Mutations in a minibinder against a Mycobacteriales HTH hxlR-type domain-containing protein

The target was an HTH hxlR-type domain-containing protein from Mycobacteriales, represented by this sequence: MSGSGEPGERAARAIALRVFAAVSTKWGLRVLEEIAGGRTRFRELHRAIDGISFRMLTLTLRELEHNGVLTRYDHHTANPRVDYALTEAGTQLLATVHGLCGWSRTHLDSLLTAPAHRPE

The starting minibinder had this sequence: DEDDELEKVIKKAIKKLEKAETSEEALKIARKAFRKLLRAVRRAARKGGGEEVEDMIKRVYLFYLMIQSIEPNAEDVIEILAEEIEAALEEQ

Computed backbone of the complex, before any changes:
Amino acid sequence: MSGSGEPGERAARAIALRVFAAVSTKWGLRVLEEIAGGRTRFRELHRAIDGISFRMLTLTLRELEHNGVLTRYDHHTANPRVDYALTEAGTQLLATVHGLCGWSRTHLDSLLTAPAHRPE
Amino acid sequence: DEDDELEKVIKKAIKKLEKAETSEEALKIARKAFRKLLRAVRRAARKGGGEEVEDMIKRVYLFYLMIQSIEPNAEDVIEILAEEIEAALEEQ
Repeated sequence: MSGSGEPGERAARAIALRVFAAVSTKWGLRVLEEIAGGRTRFRELHRAIDGISFRMLTLTLRELEHNGVLTRYDHHTANPRVDYALTEAGTQLLATVHGLCGWSRTHLDSLLTAPAHRPE
Repeated sequence: DEDDELEKVIKKAIKKLEKAETSEEALKIARKAFRKLLRAVRRAARKGGGEEVEDMIKRVYLFYLMIQSIEPNAEDVIEILAEEIEAALEEQ
């Protein structure tokens, strides 16, 4: 927080910005939620997430892995098989997002459930 | 399309935040971004996209958490979000 001794804080801030950028993509948070719910295989994820293309799922998984939010496990079987799991960091991030939704829901829900046009 | 606008707003805000040197600069960036994010969410809601709109709301929450994480002593981030919600409701 202090201005002096700032290199460690600046690096931590940059890492936080990159991690949040990876998760805040169109599909990033949804992919994490499905993995947390037990869908650890690519085809399971593709089937569970309506509208995601094969390409977009691939790119989303790579970005999340690169930023340390999930890990990729390759089974090295005769048929290639890969499983995805959240890291501890990914699990904690998802828990934080879910913990805040309840108390601020009223403000955002009023915006989202209001008519597209409001007289007056 | 509204998902694409949301992603563009978030990416642009993050690049500006990487360069911001003061809390005041960061909070100005955040206010502008909140305004644009909420407009995109309302446009999507007018099209009736229930679950898609819920996913967009979660991304607005994520953006709020990011601002709070990089500005942990700023007490007014939630007030900024509330003000922009009220402004978006009043614009229509």

All structures and outcomes were computed, so each comparison reflects a prediction and not a laboratory measurement.

The first design introduced Glu7Arg + Leu17Arg + Lys58His + Leu62Ile into the starting binder. In helix 1, Glu7 had grazed target Thr25 and Lys26, while binder Leu17 had made a backbone hydrogen bond to target Arg13 and rested against target Leu17. In helix 3, Lys58 had contacted target Leu29 and formed a salt bridge with target Glu33, and Leu62 had sat among target Phe20, Val23, Ser24 and Val97. The variant was predicted to bind less avidly than the parent sequence and was discarded. It could not be placed reliably on the target. Losing the salt bridge or nonpolar packing may have mattered, but the mutations were not separated.

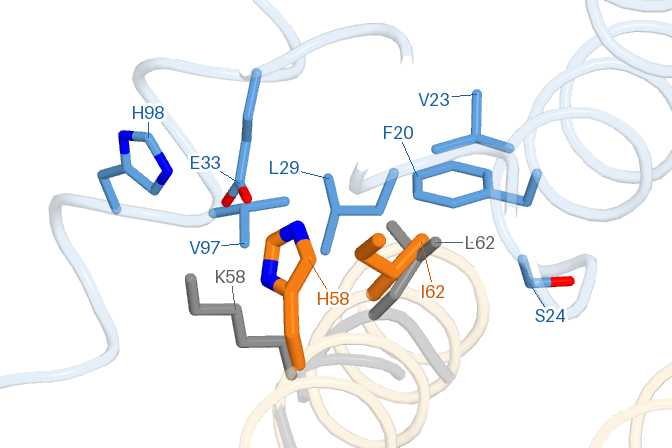
Lys58His + Leu62Ile laid onto the parent's pose near target Phe20, Leu29, Glu33 and Val97, with old side chains gray, new ones orange and target residues blue. Dashes in these pictures mark polar contacts in a single prediction; the text counts only contacts that most of the models share.

Arg59Asp + Tyr64Met altered helix 3, where Arg59 had hydrogen-bonded to the backbone of target Ser24 and Tyr64 had brushed target Leu100. These mutations undermined the predicted interaction and were dropped. The binding arrangement was uncertain, although aspartate's inability to donate arginine's hydrogen bond offered a possible explanation.

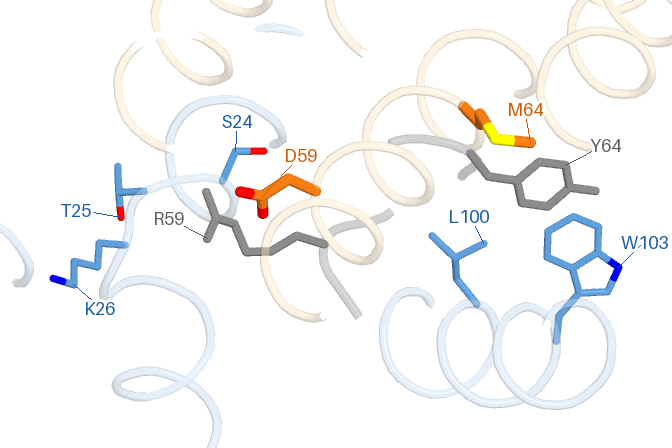
Arg59Asp + Tyr64Met with target Ser24, Thr25, Lys26, Leu100 and Trp103.

Arg59Asp + Ile78Phe + Ala88Leu + Leu89Gln combined the same change opposite target Ser24 with mutations in helix 4. Leu89 had leaned on target Leu111, whereas Ile78 and Ala88 had lacked persistent contacts. Predicted binding moved downward, and the parent sequence was kept. No dependable complex emerged. The recurrence of Arg59Asp made it a suspect, but placing polar glutamine beside a target leucine could also have contributed.

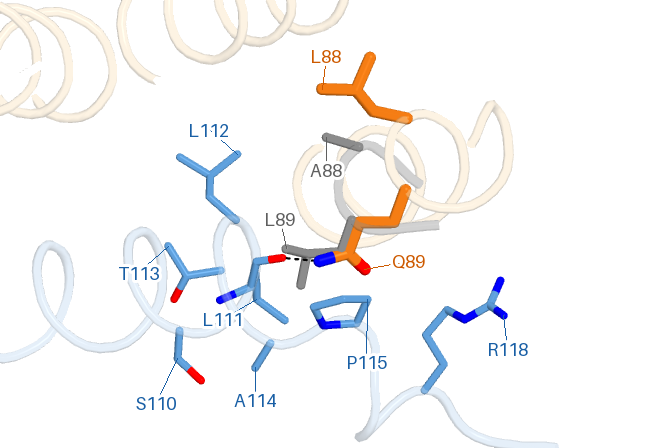
Ala88Leu + Leu89Gln near target Ser110, Leu111 and Leu112.

Lys11Gln + Met66Ala + Ile70Val + Ile78Glu spanned helices 1, 3 and 4. Met66 had contacted target Leu17 and Phe20, Ile70 had contacted target Arg13 and Leu17, and the other two residues had no consistent partner. The binder bearing these mutations outperformed the parent sequence in the prediction and replaced it. Gln11 lay against target Ala21 and hydrogen-bonded to its backbone, Ala66 retained target Phe20, Val70 kept its predecessor's partners, and Glu78 reached target Trp103. Binder Glu7 also gained a hydrogen bond to the backbone of target Lys26. Smaller side chains at 66 and 70 may have let the helices settle closer, although no single mutation could be credited.

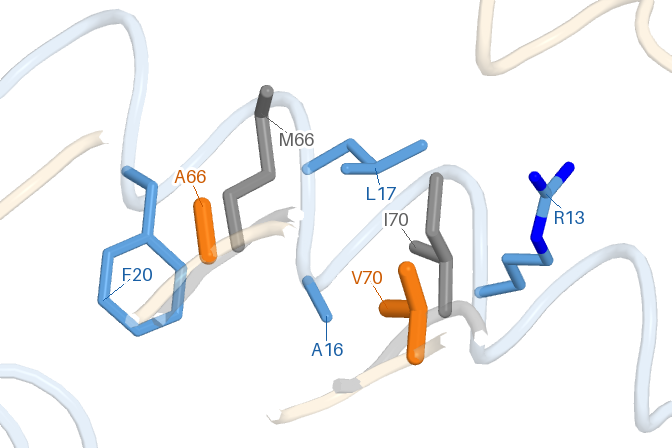
Met66Ala + Ile70Val with target Arg13, Ala16, Leu17 and Phe20.

Ile14Trp + Ala20Glu changed a helix 1 residue nestled against target Leu17, Phe20 and Ala21, and a loop residue that had skimmed target Arg13. This variant was expected to bind less avidly than the parent sequence and was set aside. Its position on the target was unresolved. Tryptophan may have been too large for the isoleucine's site, though an effect of Glu20 was not excluded.

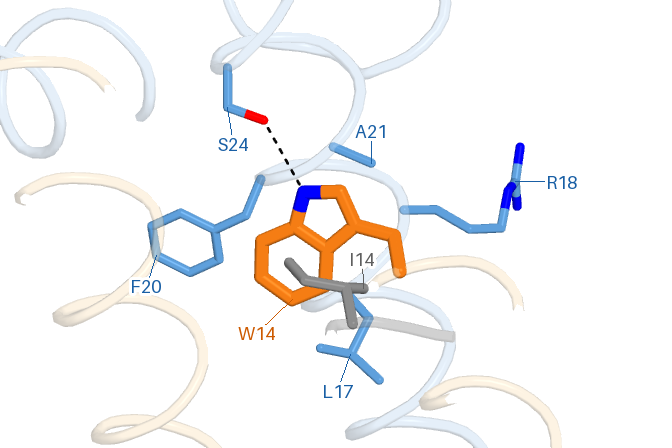
Ile14Trp with target Leu17, Arg18, Phe20, Ala21 and Ser24.

Val70Gln replaced the helix 3 valine lying against target Arg13 and Leu17. Due to this mutation, the modelled interaction was weakened, and valine stayed. Gln70 touched the same residues, but binder Gln11 and Leu17 lost packing and binder Tyr61 lost its hydrogen bond, while other contacts appeared elsewhere. The site appeared to suit a compact nonpolar side chain better than a longer amide.

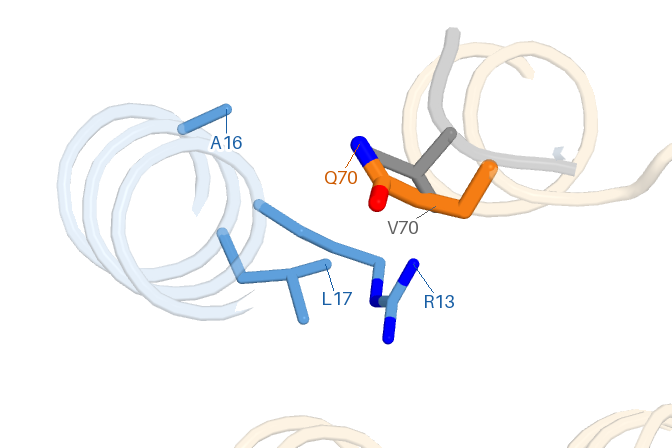
Val70Gln with target Arg13, Ala16 and Leu17.

Leu17Trp enlarged the helix 1 residue that had contacted target Leu17 and made a backbone hydrogen bond to target Arg13. The direction of predicted binding was steeply downward, and the mutation was rejected. No trustworthy bound structure was obtained, but the size of the loss from a single mutation suggested that a bulky ring fitted poorly here.

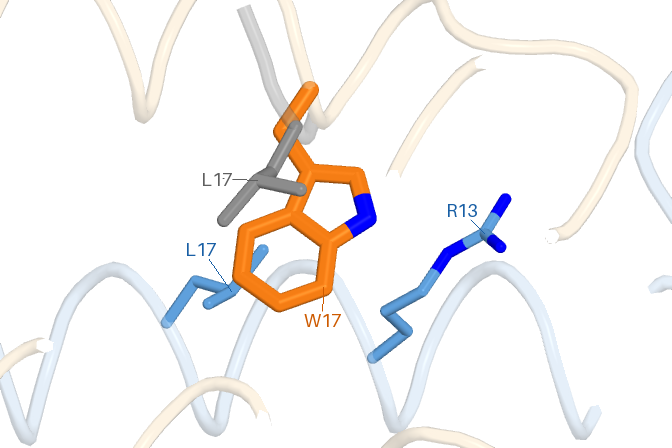
Binder Leu17Trp with target Arg13 and Leu17.

Glu7Ser + Ala66Lys affected helices 1 and 3. Glu7 had rested on target Thr25 and hydrogen-bonded to the backbone of target Lys26, and Ala66 had touched target Phe20. The binder bearing both was predicted to underperform the parent sequence by a wide margin and was not retained. Its contacts could not be assigned with confidence. A long, charged lysine beside the phenyl ring was plausibly costly, as was shortening residue 7.

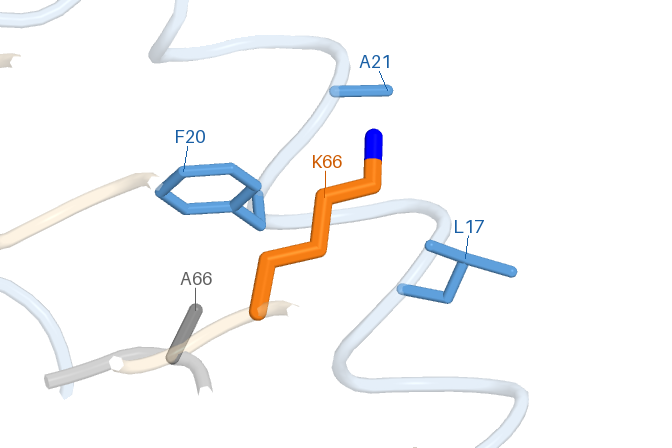
Ala66Lys with target Leu17, Phe20 and Ala21.

Ala66Val changed only the alanine facing target Phe20. The variant was predicted to bind about as well as the parent sequence, which was kept. Val66 preserved that contact and added none, suggesting that either small nonpolar side chain sufficed.

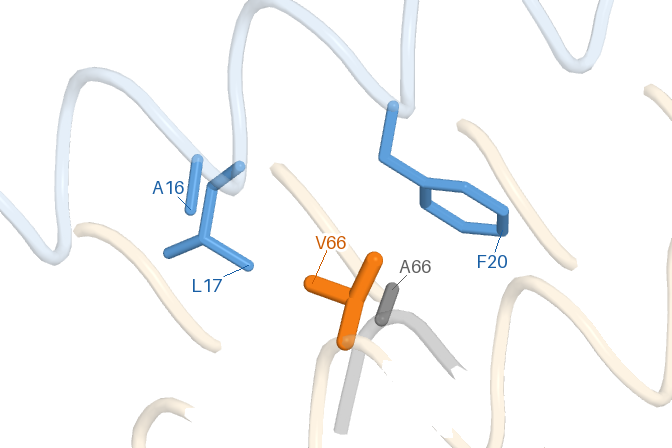
Ala66Val with target Ala16, Leu17 and Phe20.

Tyr61Trp replaced a helix 3 tyrosine that had hydrogen-bonded to the backbone of target Cys101. The mutation reinforced the computed interaction and was carried forward. Trp61 packed against target Leu100, Cys101 and Ser104, and binder Ala45, Lys58 and Leu65 gained contacts with target Leu112, Cys101 and Leu100, respectively. Broader packing apparently outweighed the loss of the hydrogen bond and of other binder contacts with target Trp103 and Ser104.

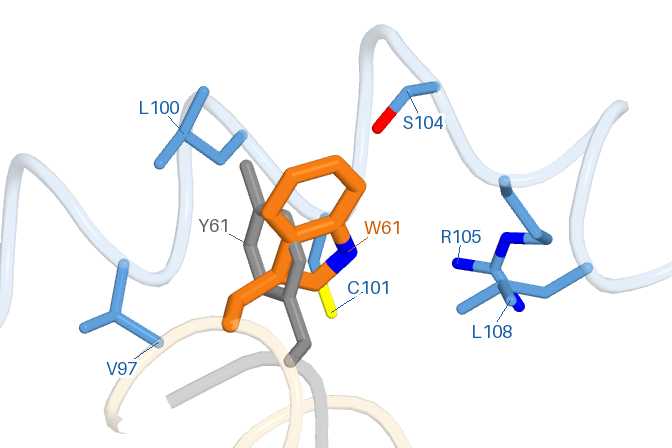
Tyr61Trp with target Leu100, Cys101, Ser104 and Leu108.

Asp3Ser + Ala88Val altered opposite ends of the chain. Asp3 in helix 1 had lain against target Lys26, and Ala88 in helix 4 had only just reached target Leu111. Predicted binding shifted upward, and this design became the parent sequence. Val88 packed against target Leu111, plausibly because of its added nonpolar bulk. Ser3 kept little contact with target Lys26, which instead formed a salt bridge with binder Asp1 and touched binder Asp4. Either end could have supplied the gain.

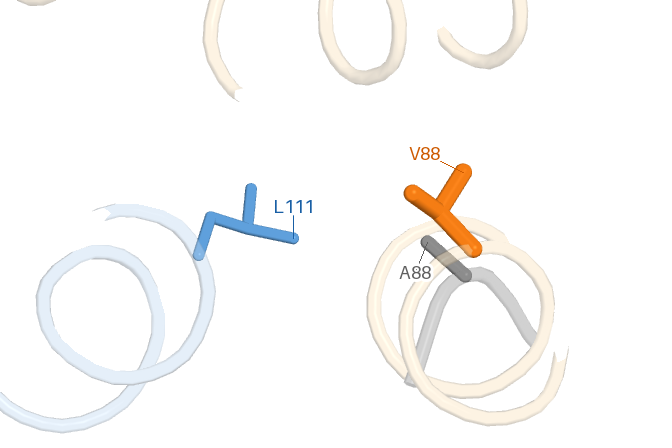
Ala88Val with target Leu111.

Trp61Leu + Leu89Ala shortened side chains in helices 3 and 4. In the parent sequence, Trp61 had contacted target Leu100, Cys101, Ser104 and Leu108, hydrogen-bonding to the serine, and Leu89 had contacted target Ser110 and Leu111. The binder bearing this pair was computed to outperform the parent sequence and succeeded it. Leu61 still covered target Leu100, Cys101 and Ser104, and Ala89 still met target Leu111. Position 61 thus seemed to depend on nonpolar fit more than on a ring or hydrogen bond, though the contacts did not explain the gain or reveal which mutation produced it.

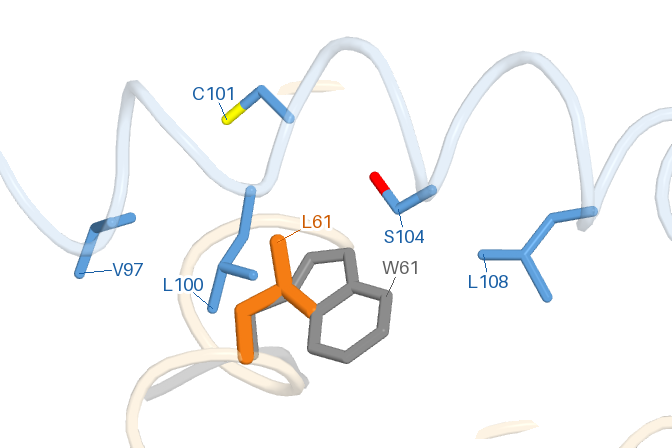
Trp61Leu with target Leu100, Cys101, Ser104 and Leu108.

Leu62His replaced a helix 3 leucine surrounded by target Phe20, Val23, Leu29, Leu93 and Val97. The variant was predicted to bind far less avidly than the parent sequence and was discarded. His62 kept most of these neighbors and hydrogen-bonded to target Ser24, but both it and binder Lys58 lost target Leu29, and binder Leu65 lost target Phe20. Burying a polar ring in this hydrophobic pocket probably cost much more than the hydrogen bond returned.

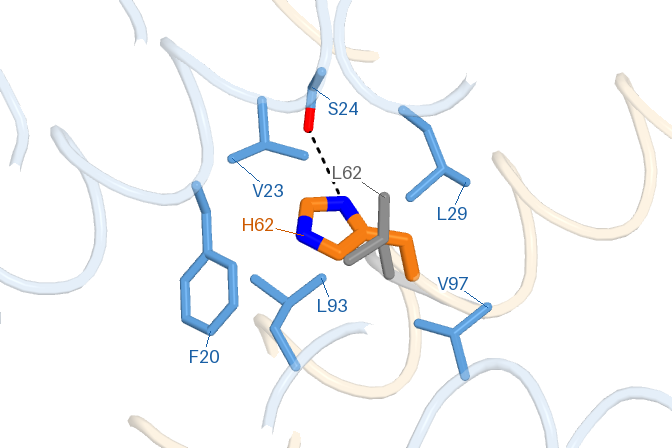
Leu62His with target Phe20, Val23, Ser24, Leu29, Leu93 and Val97.

Arg42Lys exchanged basic residues in helix 2, where arginine had lain against target Leu111. The modelled interaction was undisturbed, and the parent sequence stood. Lys42 made the same contact, presumably because both side chains offer an aliphatic stem.

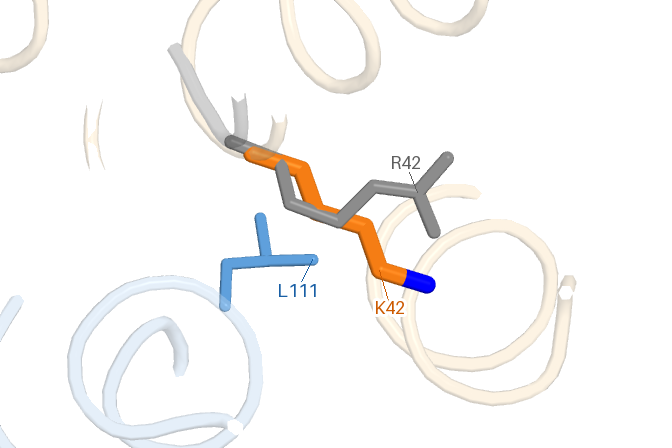
Arg42Lys with target Leu111.

Leu17Trp + Leu65Met altered the helix 1 leucine beside target Arg13 and Leu17, and a helix 3 leucine that had contacted target Phe20, Thr96 and Leu100. Predicted binding fell sharply, and neither mutation was kept. Trp17 still touched target Leu17 but lost the backbone hydrogen bond to target Arg13, whereas Met65 retained its partners and added target Val97. Given its earlier effect alone, Leu17Trp was the likelier cause.

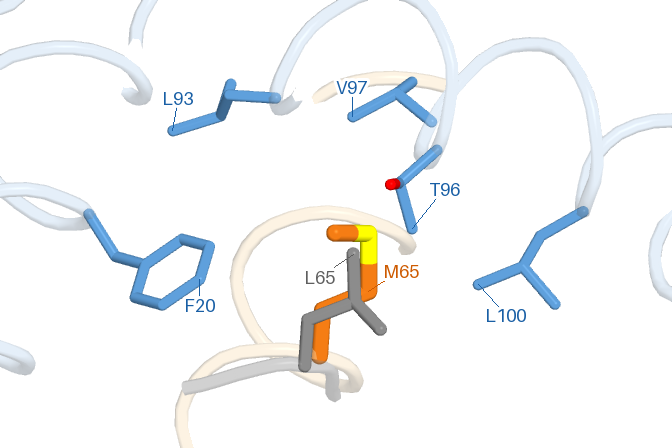
Leu65Met with target Phe20, Thr96, Val97 and Leu100.

Gln11Lys restored the original helix 1 residue where glutamine had touched target Ala21 and hydrogen-bonded to its backbone. The binder bearing it performed like the parent sequence in the prediction, and Gln11 remained. Lys11 merely grazed target Thr25, while binder Glu18 and Arg59 gained contacts with target Ala14 and Ser24, respectively. The glutamine's hydrogen bond therefore appeared dispensable in this background.

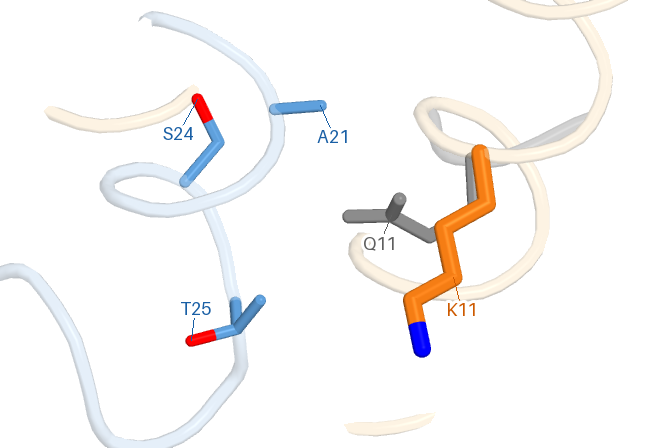
Gln11Lys with target Ala21, Ser24 and Thr25.

Arg59Leu replaced the helix 3 arginine that had hydrogen-bonded to the backbone of target Ser24. The variant was expected to bind more avidly than the parent sequence and was adopted. Leu59 packed against that serine, whose backbone now hydrogen-bonded to binder Gln11, and binder Ile85 gained target Leu111. Leucine may have covered this surface without the cost of shielding a charge from water. The losses in the Arg59Asp designs thus more plausibly reflected aspartate itself, or the accompanying mutations, than the missing arginine.

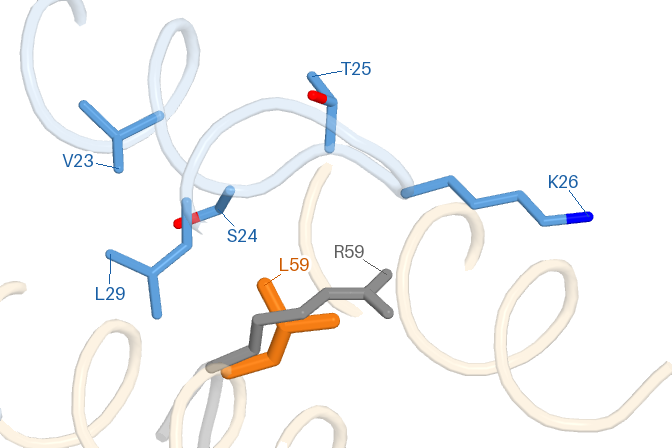
Arg59Leu with target Val23, Ser24, Thr25, Lys26 and Leu29.

Asp1Ser + Arg42Lys changed the binder's amino terminus and helix 2, at residues that by then made only glancing contact with target Lys26 and Leu111, respectively. The mutations left the predicted interaction essentially unchanged and were not carried forward. Ser1 had no lasting partner and Lys42 rested on target Leu111, consistent with both positions being peripheral.

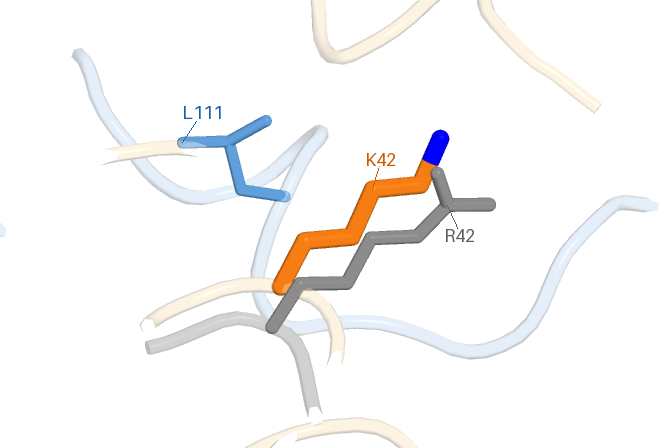
Arg42Lys beside target Leu111.

The best design overall was the one produced by Arg59Leu, which was predicted to bind far better than the starting binder, with a confidently modelled interface. It differed from the start by Asp3Ser + Lys11Gln + Arg59Leu + Tyr61Leu + Met66Ala + Ile70Val + Ile78Glu + Ala88Val + Leu89Ala.

Its sequence was: DESDELEKVIQKAIKKLEKAETSEEALKIARKAFRKLLRAVRRAARKGGGEEVEDMIKLVLLFYLAIQSVEPNAEDVEEILAEEIEAVAEEQ

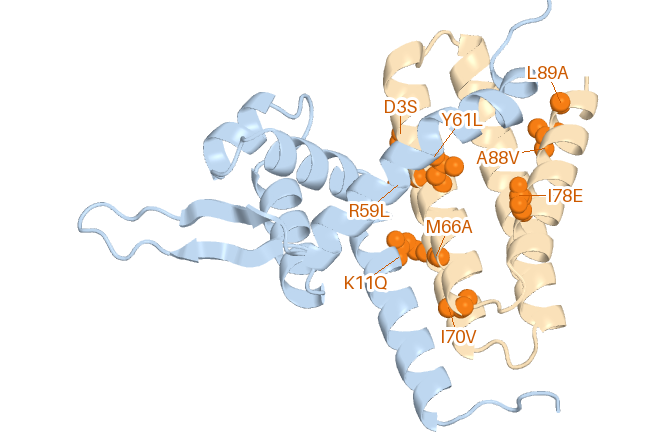
The whole final complex, with the target pale blue, the binder pale orange and side chains that differ from the start as orange spheres.

Overall, the predictions favored a largely nonpolar face on binder helix 3. Leu62 filled the pocket formed by target Phe20, Val23, Leu29, Leu93 and Val97, with Leu65 alongside, Leu61 against target Leu100, Cys101 and Ser104, and Leu59 over target Ser24. Compact nonpolar residues suited binder positions 66 and 70. Binder Ile14 and Leu17 extended this face over target Leu17, and binder Ile85 and Val88 covered target Leu111. Salt bridges bordered the final interface, joining binder Asp4, Asp55, Lys58 and Glu71 to target Lys26, Arg30, Glu33 and Arg13, respectively, although none was tested alone. The predictions disfavored histidine at binder position 62 and tryptophan at 17 most strongly, and glutamine at 70 as well. Lysine at 66, tryptophan at 14 and aspartate at 59 also appeared best avoided, on the weaker evidence of combined mutations.